Biochemist: What surface does this 77-residue minibinder cover on its target, a bacterial periplasmic heavy metal sensor?

The target sequence is MPMLRKLFICLALSLIVADAQPASAQSFKWWQMERFQKGLTLTQEQIDRIEAIFQTAEPSLRAQKSALDKAEHKLSKVITDTKSDEATVVQSAERVESARAELSRTRTLQLFRMRRVLTDEQNLRMKEMHDHDRRERDKRPKGDLSDDEACS

The starting binder is DDDDDDDDDLEALEEFFEMIMEIALKALEEALEELEEAAEEGGDGEAIEKAAEQILEQMDHFYEEFEDMKRDFRRAQ

In silico complex, binder last:
């Protein structure tokens, strides 16, 4: 129930903030959260290193997000125009995918670099924290069978 | 399981990101539960709404990053 309540509150406020400035310019900063700092026993040096990795990629991420937004906006206009030919639709869609791939590579490399700041013991502890949270949230009996057949 | 060495590099990084997201959402869920409890006890409604708005804004950022990263991992394969 707590997860469903969180989803309801999230959906309701997302509708209220629909016309606000996009929050996509701000990135998720998990290393600033007390849960991670205390749970992993992050040193200040580690927090500073992760922040530096974030700041190093931030100008590229910002530019790449802007490029993706522009490509998506153009695709939306092309699709909405009933006079667009199919070649234009395909080309616009391909530009979105290219912009997304560039953003994806930068985010993936950033995440990889952040993960390397953590020690093996901290990575193991993160797995332990996650496994504990997952068992608390997922209380249904789990055999090997249930998740493979998921609602796809 | 035996032959996923080639896919494990991307899956391991995706799993790392998923762990971060789930741990963060649990912490935000706990914070929202505290705010609900305060509202039931007749706490300061304006302060509670402001705190809830801040938490939900953080969660909105998390969901956006999560959706983008999951899509990105699928494309990288």
């Amino acid at each position: 129930m707590p997860m469903l309540r969180k989803l309801f509150i999230c959906l309701a406020l997302s509708l209220i903030v629909a016309d606000a400035q996009p929050a996509s310019a701000q990135s998720f900063k998990w290393w600033q959260m007390e849960r991670f700092q205390k749970g992993l026993t992050l040193t200040q040096e580690q927090i500073d290193r992760i922040e530096a990795i974030f700041q190093t990629a931030e100008p590229s991420l910002r530019a790449q997000k802007s490029a993706l937004d522009k490509a998506e906006h153009k695709l939306s206009k092309v699709i909405t125009d009933t006079k667009s030919d199919e070649a234009t639709v395909v080309q616009s869609a391909e530009r979105v995918e290219s912009a997304r791939a560039e953003l994806s590579r930068t985010r993936t490399l950033q995440l990889f670099r952040m993960r390397r700041v953590l020690t093996d013991e901290q990575n193991l502890r993160m797995k332990e924290m996650h496994d504990h949270d997952r068992r608390e949230r997922d209380k249904r009996p789990k055999g090997d069978l249930s998740d493979d057949e998921a609602c796809s | 399981d035996d032959d996923d060495d080639d896919d494990d590099d991307l899956e391991a990084l995706e799993e790392f990101f998923e762990m971060i997201m789930e741990i963060a959402l649990k912490a935000l869920e706990e914070a929202l539960e505290e705010l609900e409890e305060a509202a039931e006890e007749g706490g300061d409604g304006e302060a509670i709404e402001k705190a809830a708005e801040q938490i939900l804004e953080q969660m909105d950022h998390f969901y956006e990053e999560f959706e983008d990263m999951k899509r990105d991992f699928r494309r990288a394969q």

Structural biologist: The binder's first helix lies across a largely hydrophobic patch that includes target Phe28, Trp30, Phe36, Leu111 and Met126. Its second helix runs from the target's Phe28 loop to a charged stretch around Arg100 and Arg107. All structures and outcomes here are computed, not measured.

Biochemist: The first trial changes binder Leu32 to Ile and Met69 to Asn. Is that bad news for binding?

Structural biologist: Yes, it is predicted to be bad news, so the start remains the parent, our best design so far. Position 32 has no lasting target contact either way. On the second helix, Asn69 still meets target Arg107, but the binder shifts and its Arg75 loses a salt bridge to target Glu97. Neither substitution can be blamed alone.

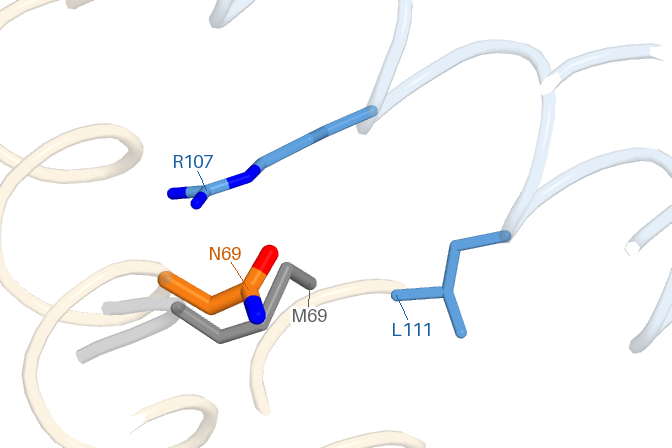
Met69 to Asn near target Arg107 and Leu111, with the old side chain gray, the new one orange and target residues blue. These views use one predicted model apiece and draw its polar contacts as dashes; only those that persist from model to model count as bonds in the text.

Biochemist: What is the expected effect of binder Arg71 to Lys?

Structural biologist: Essentially none is expected, and the parent stays. Arg71, on the second helix, sits near the like charge of target Arg100, whereas lysine has no regular partner. Any relief may be offset by binder Ile20 and Met21 losing touch with target Phe28.

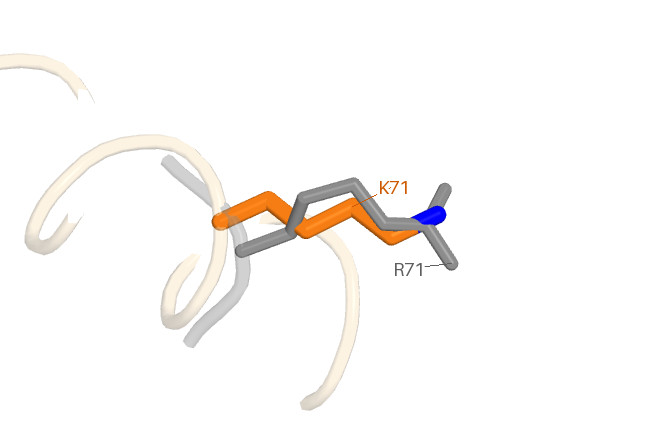
Arg71 to Lys, with the old binder overlaid on the new pose and no target residue near enough to draw.

Biochemist: Give a verdict on binder Phe62 to Ile: tighter, looser or the same?

Structural biologist: Tighter, in the prediction, and this becomes the parent. The second-helix phenylalanine touches target Phe28 and Met33, while isoleucine keeps only Phe28. The binder resettles, bringing its Leu28 against target Met33 and its His61 against target Gln26. The smaller side chain may let the helices fit this loop more closely.

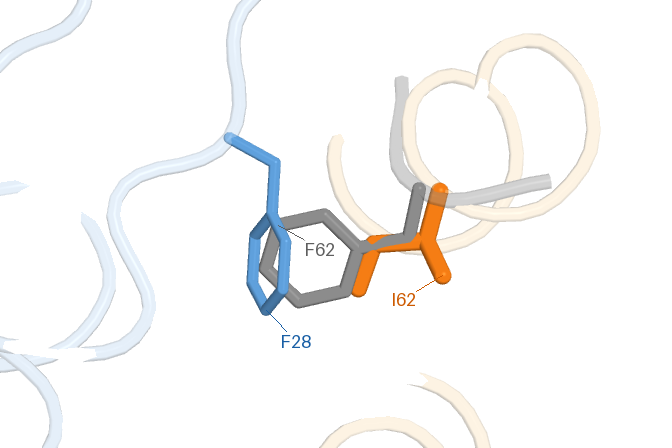
Phe62 to Ile beside target Phe28, with the old binder overlaid on the new pose.

Biochemist: Is binder Ile23 to Phe with Ala27 to Tyr predicted to improve on the parent?

Structural biologist: No, it is a step backward. Both sit on the first helix. Phe23 keeps isoleucine's contacts with target Phe36, Met129 and His130 and adds Phe28 and Met126, while Tyr27 trades target Arg35 for Phe28 and Met33. However, the binder moves, and its Ile20 and Ala24 leave target Phe36. The rings seem to gain contacts at their neighbors' expense.

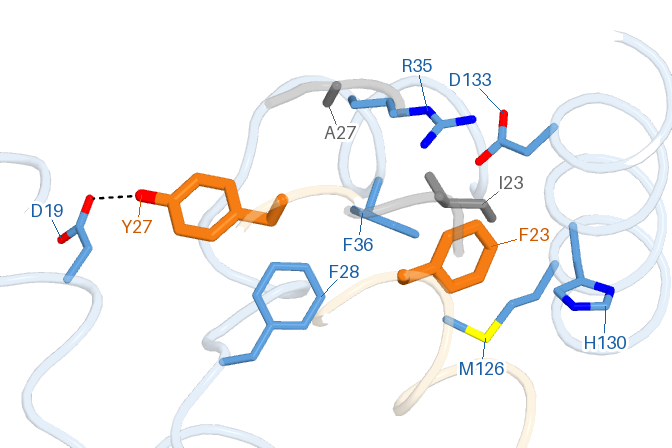
Ile23 to Phe and Ala27 to Tyr among target Phe28, Arg35, Phe36, Met126 and His130.

Biochemist: True or false: changing binder Ala27 to Leu weakens binding.

Structural biologist: True, as modelled. Leucine rests against target Arg35 just as alanine does, but binder Leu28 loses target Met33. Extra bulk here may disturb the adjacent packing.

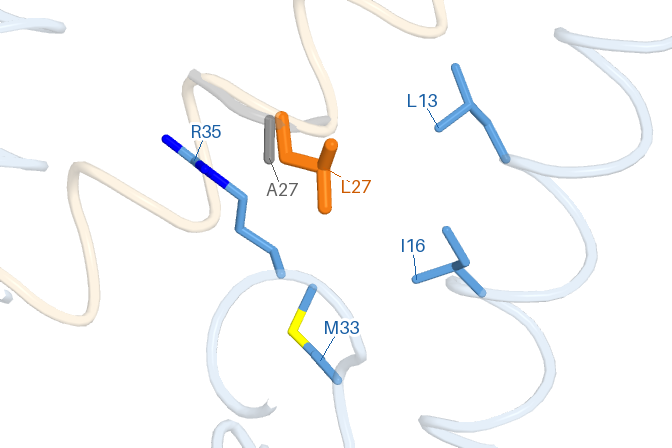
Ala27 to Leu with target Leu13, Ile16, Met33 and Arg35.

Biochemist: Is binder Met19 to Tyr with Ile62 to Tyr bad news?

Structural biologist: Yes, predicted binding is weaker. Met19, on the first helix, lies against target Met126, Lys127 and His130. In a shifted pose, Tyr19 leaves Lys127 and hydrogen bonds to target Arg35 and Asp133, while Tyr62 retains target Phe28. Binder Ile23 loses target Met129 and His130, a cost the new bonds apparently do not repay.

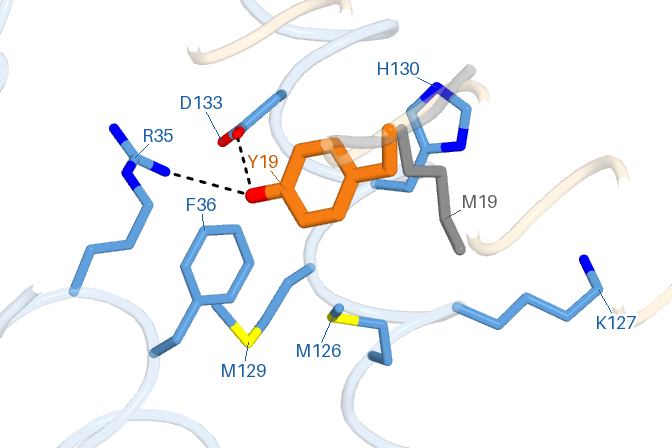
Met19 to Tyr among target Arg35, Met126, Lys127, His130 and Asp133.

Biochemist: What should I expect from binder Lys26 to Trp with Ala27 to Tyr?

Structural biologist: The pair is expected to diminish binding. On the first helix, Lys26 touches target Asp133, and tryptophan adds His130, Arg134 and Arg137. Tyr27 swaps target Arg35 for Phe28. The binder is displaced, separating its Ile20 from target Phe36 and its Ile23 from target Met129. Contacts at the polar rim seem a poor exchange for central packing.

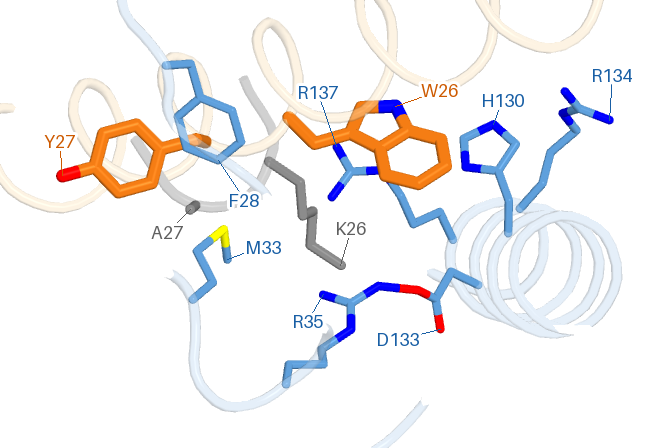
Lys26 to Trp and Ala27 to Tyr with target Phe28, Arg35, His130, Asp133, Arg134 and Arg137.

Biochemist: Tighter, looser or the same for binder Gln58 to Met?

Structural biologist: About the same, by prediction, so it is not kept. The second-helix glutamine only grazes target Ile16 and the loop around Phe28. Methionine settles against that ring, a reasonable hydrophobic match that brings no clear benefit.

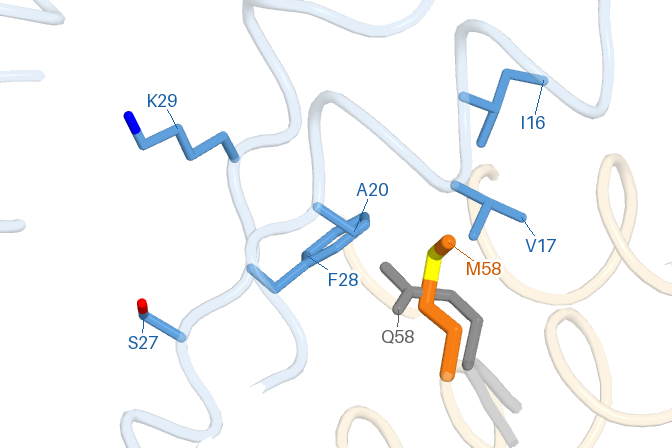
Gln58 to Met near target Ile16, Ser27, Phe28 and Lys29.

Biochemist: Is binder Ile23 to Phe with Glu30 to Asp a predicted improvement?

Structural biologist: No, a step backward. Position 30, on the first helix, holds no stable target contact with either acid. Phe23 again adds target Phe28 and Met126 as the binder shifts, and binder Leu13, Phe16 and Ile20 lose target Arg115, Leu111 and Phe36, respectively. The ring is a plausible cause, though this trial does not isolate it.

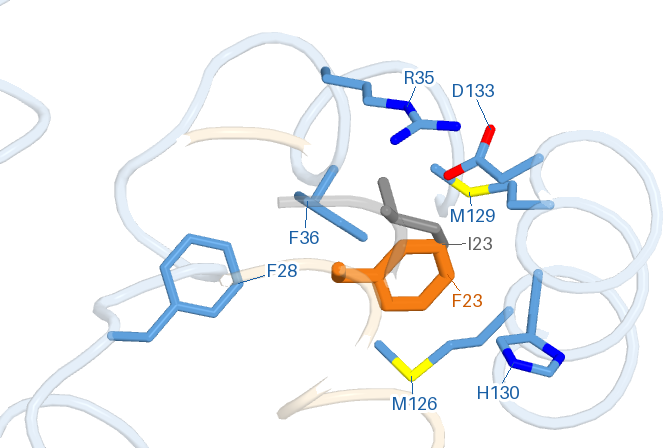
Ile23 to Phe among target Phe28, Phe36, Met126, Met129 and His130.

Biochemist: True or false: with Phe17 to Met and Asp68 to Glu, the binder holds less tightly than the parent.

Structural biologist: False; it is predicted to bind more tightly, and both substitutions enter the parent. Met17, on the first helix, keeps phenylalanine's contact with target Leu111. On the second, Glu68 only brushes target Arg107, giving up aspartate's salt bridge. Meanwhile binder Phe66 gains target Phe28, and binder Asp72 forms a salt bridge with target Arg100. Those gains may outweigh the losses, but I cannot divide the credit between the substitutions.

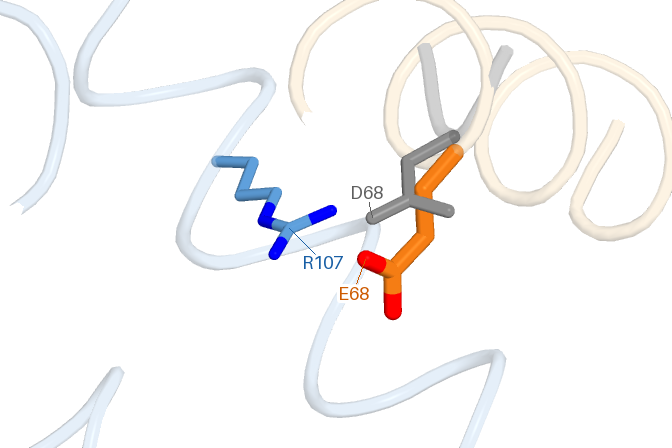
Asp68 to Glu beside target Arg107.

Biochemist: Is binder Met19 to Tyr with Ile20 to Gln bad news?

Structural biologist: Yes, very bad news for predicted binding. Ile20, on the first helix, nestles among target Phe28, Trp30 and Phe36. Glutamine keeps only Trp30 of these and hydrogen bonds to target Gln26, while Tyr19 bonds to target Asp133. The pose changes, and binder Ile23 loses target Met129 and His130. A polar amide probably suits that aromatic cluster poorly.

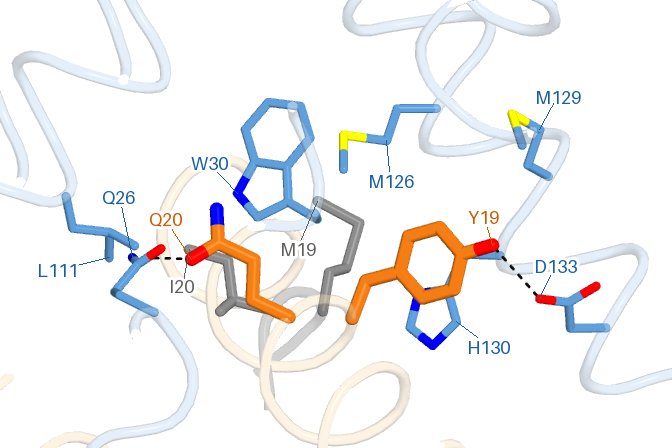
Met19 to Tyr and Ile20 to Gln with target Gln26, Trp30, Met126, His130 and Asp133.

Biochemist: What is the expected effect of binder Ile20 to Phe?

Structural biologist: It is expected to diminish binding sharply. Phenylalanine keeps the aromatic partners and adds target Met126, but binder Phe16 loses target Trp30 and Leu118, and binder Phe66 loses target Phe28. I infer that the site needs a particular shape as well as hydrophobicity.

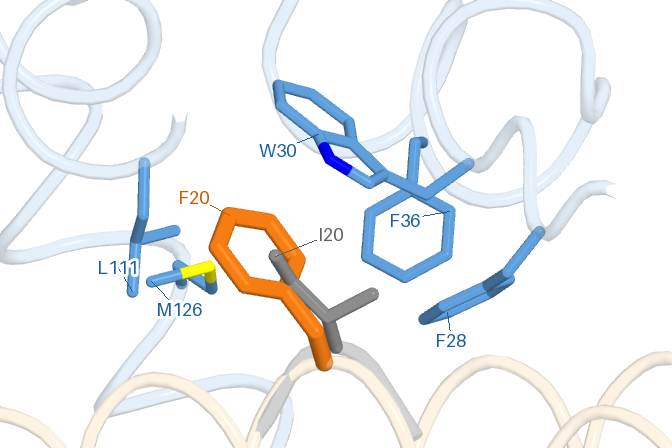
Ile20 to Phe among target Phe28, Trp30, Phe36, Leu111 and Met126.

Biochemist: Your verdict on binder Ile23 to Phe alone?

Structural biologist: Much looser, as computed. The ring adds target Met126 to isoleucine's contacts, yet binder Ala24 loses target Phe36, binder Leu28 loses target Met33, and binder Glu22 loses its salt bridge to target Arg134. Here the substitution is harmful by itself, probably through crowding.

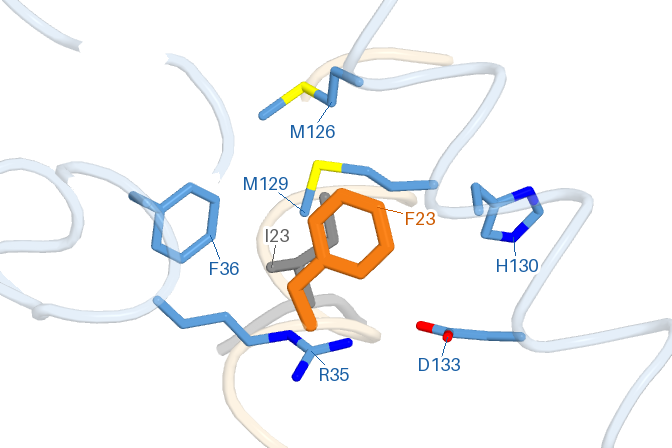
Ile23 to Phe with target Phe36, Met126, Met129 and His130.

Biochemist: Is binder Met19 to Tyr with Ala31 to Gln predicted to beat the parent?

Structural biologist: No, they are roughly equal, and the parent stays. Tyr19 keeps methionine's partners, target Met126, Lys127 and His130. Farther along the first helix, Ala31 scarcely reaches target Ile16 and glutamine finds no lasting contact, so little changes.

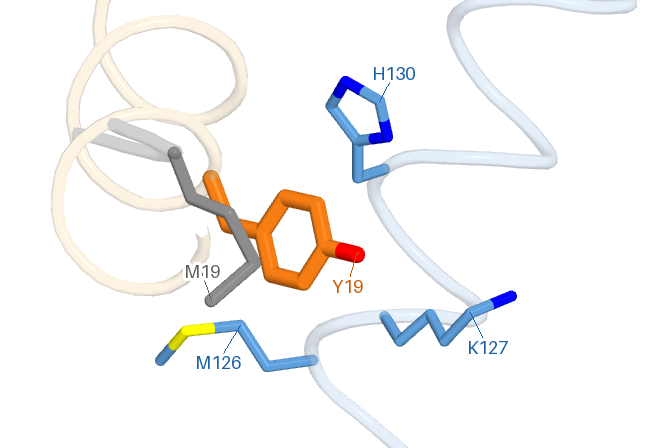
Met19 to Tyr beside target Met126, Lys127 and His130.

Biochemist: True or false: binder Met19 to Tyr with Ile23 to Phe loosens binding.

Structural biologist: True, and the predicted loss is large. In a shifted pose, Phe23 leaves target Met129 and His130 for Phe28 and Arg35, retaining Phe36. Tyr19 moves onto isoleucine's former partners and hydrogen bonds to target Asp133. Binder Ile20 and Ala24 both lose target Phe36, suggesting the helix is pushed out of its seat.

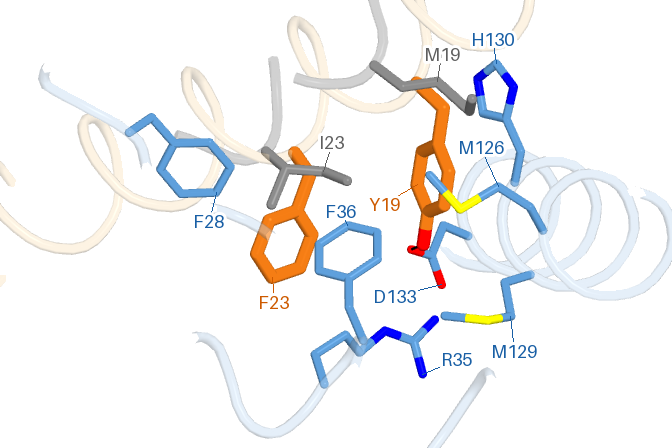
Met19 to Tyr and Ile23 to Phe among target Phe28, Arg35, Phe36, Met129, His130 and Asp133.

Biochemist: Is binder Ala31 to Gln with Ile62 to Tyr bad news?

Structural biologist: Yes, modelled binding weakens. Gln31 now rests on target Ile16 and Tyr62 keeps target Phe28, but binder Glu65 and Asp72 lose packing against target Ser27 and Arg100, respectively. This fits a preference for a smaller residue at 62, although tyrosine there is not tested alone.

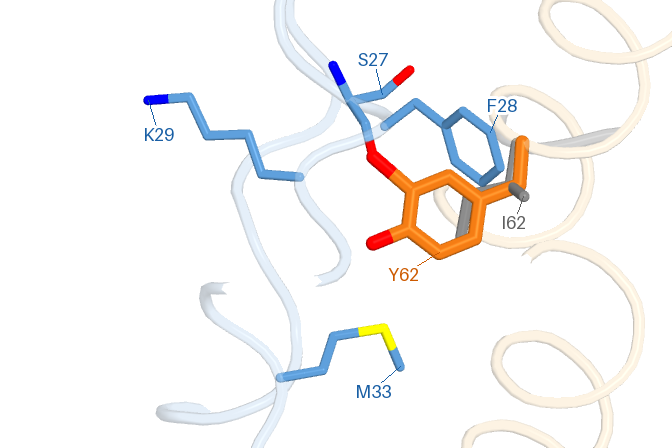
Ile62 to Tyr near target Ser27, Phe28, Lys29 and Met33.

Biochemist: What do you expect from binder Ile20 to Gln with Glu30 to Asp?

Structural biologist: Binding is expected to fall steeply. Gln20 again keeps target Trp30 but loses Phe28 and Phe36. In this parent, Glu30 forms a salt bridge with target Arg35 and sits near target Glu136; the shorter aspartate does neither. The binder also shifts. Both Gln20 variants fare very poorly, which points to lost hydrophobic packing without proving it.

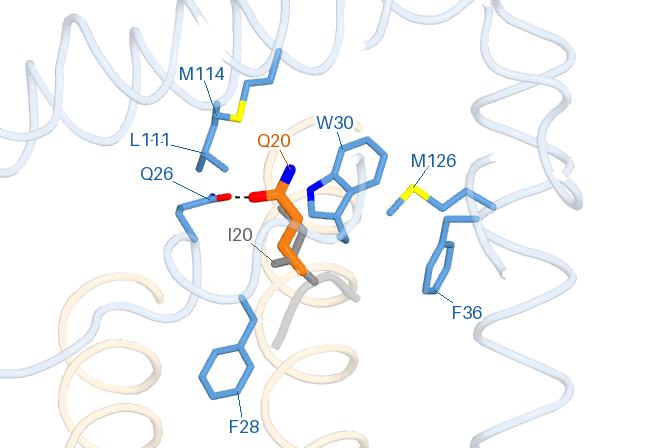
Ile20 to Gln among target Gln26, Phe28, Trp30 and Phe36.

Biochemist: Tighter, looser or the same for binder Met19 to Tyr alone?

Structural biologist: Predicted binding is about the same, so methionine stays. Tyrosine lies against the same target residues, Met126, Lys127 and His130. The earlier losses involving Tyr19 therefore probably arise from its companion substitutions or the combinations.

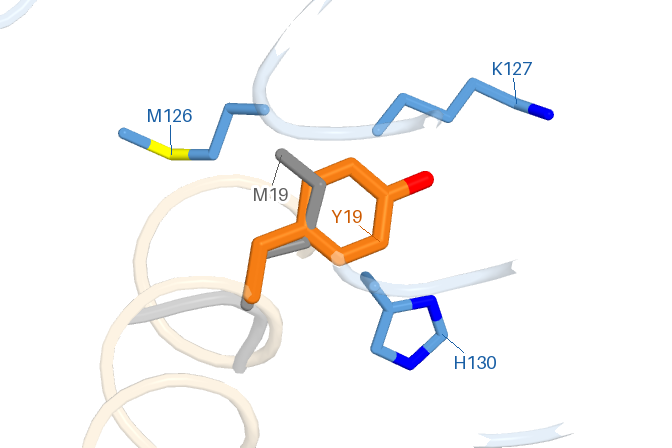
Met19 to Tyr with target Met126, Lys127 and His130.

Biochemist: Which design comes out best overall?

Structural biologist: The predictions favor the starting binder with Phe62 to Ile, Phe17 to Met and Asp68 to Glu, and its interface is modelled with confidence.

Its sequence is DDDDDDDDDLEALEEFMEMIMEIALKALEEALEELEEAAEEGGDGEAIEKAAEQILEQMDHIYEEFEEMKRDFRRAQ

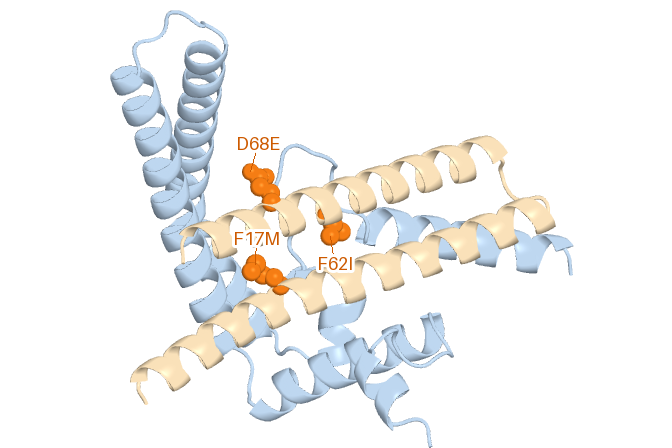
The whole final complex, with the target pale blue, the binder pale orange and side chains that differ from the start as orange spheres.

Biochemist: What does this target want from a binder?

Structural biologist: The predictions favor a closely fitted hydrophobic face on the first helix. Binder Ile20 sits among target Phe28, Trp30 and Phe36, and binder Ile23 against target Phe36, Met129 and His130, with small alanines at binder positions 24 and 27. Binder Leu13, Phe16 and Met17 extend that face, and position 19 accepts methionine or tyrosine.

On the second helix, they favor isoleucine over an aromatic residue at 62, beside target Phe28. At the edges, binder Glu22, Glu30 and Asp72 pair with target arginines, though their individual worth is not isolated.

The predictions argue against phenylalanine at binder positions 20 or 23, bulk at 27, and probably a polar residue at 20. An added contact or hydrogen bond tends not to help when it pulls the neighboring side chains off the target's hydrophobic patch.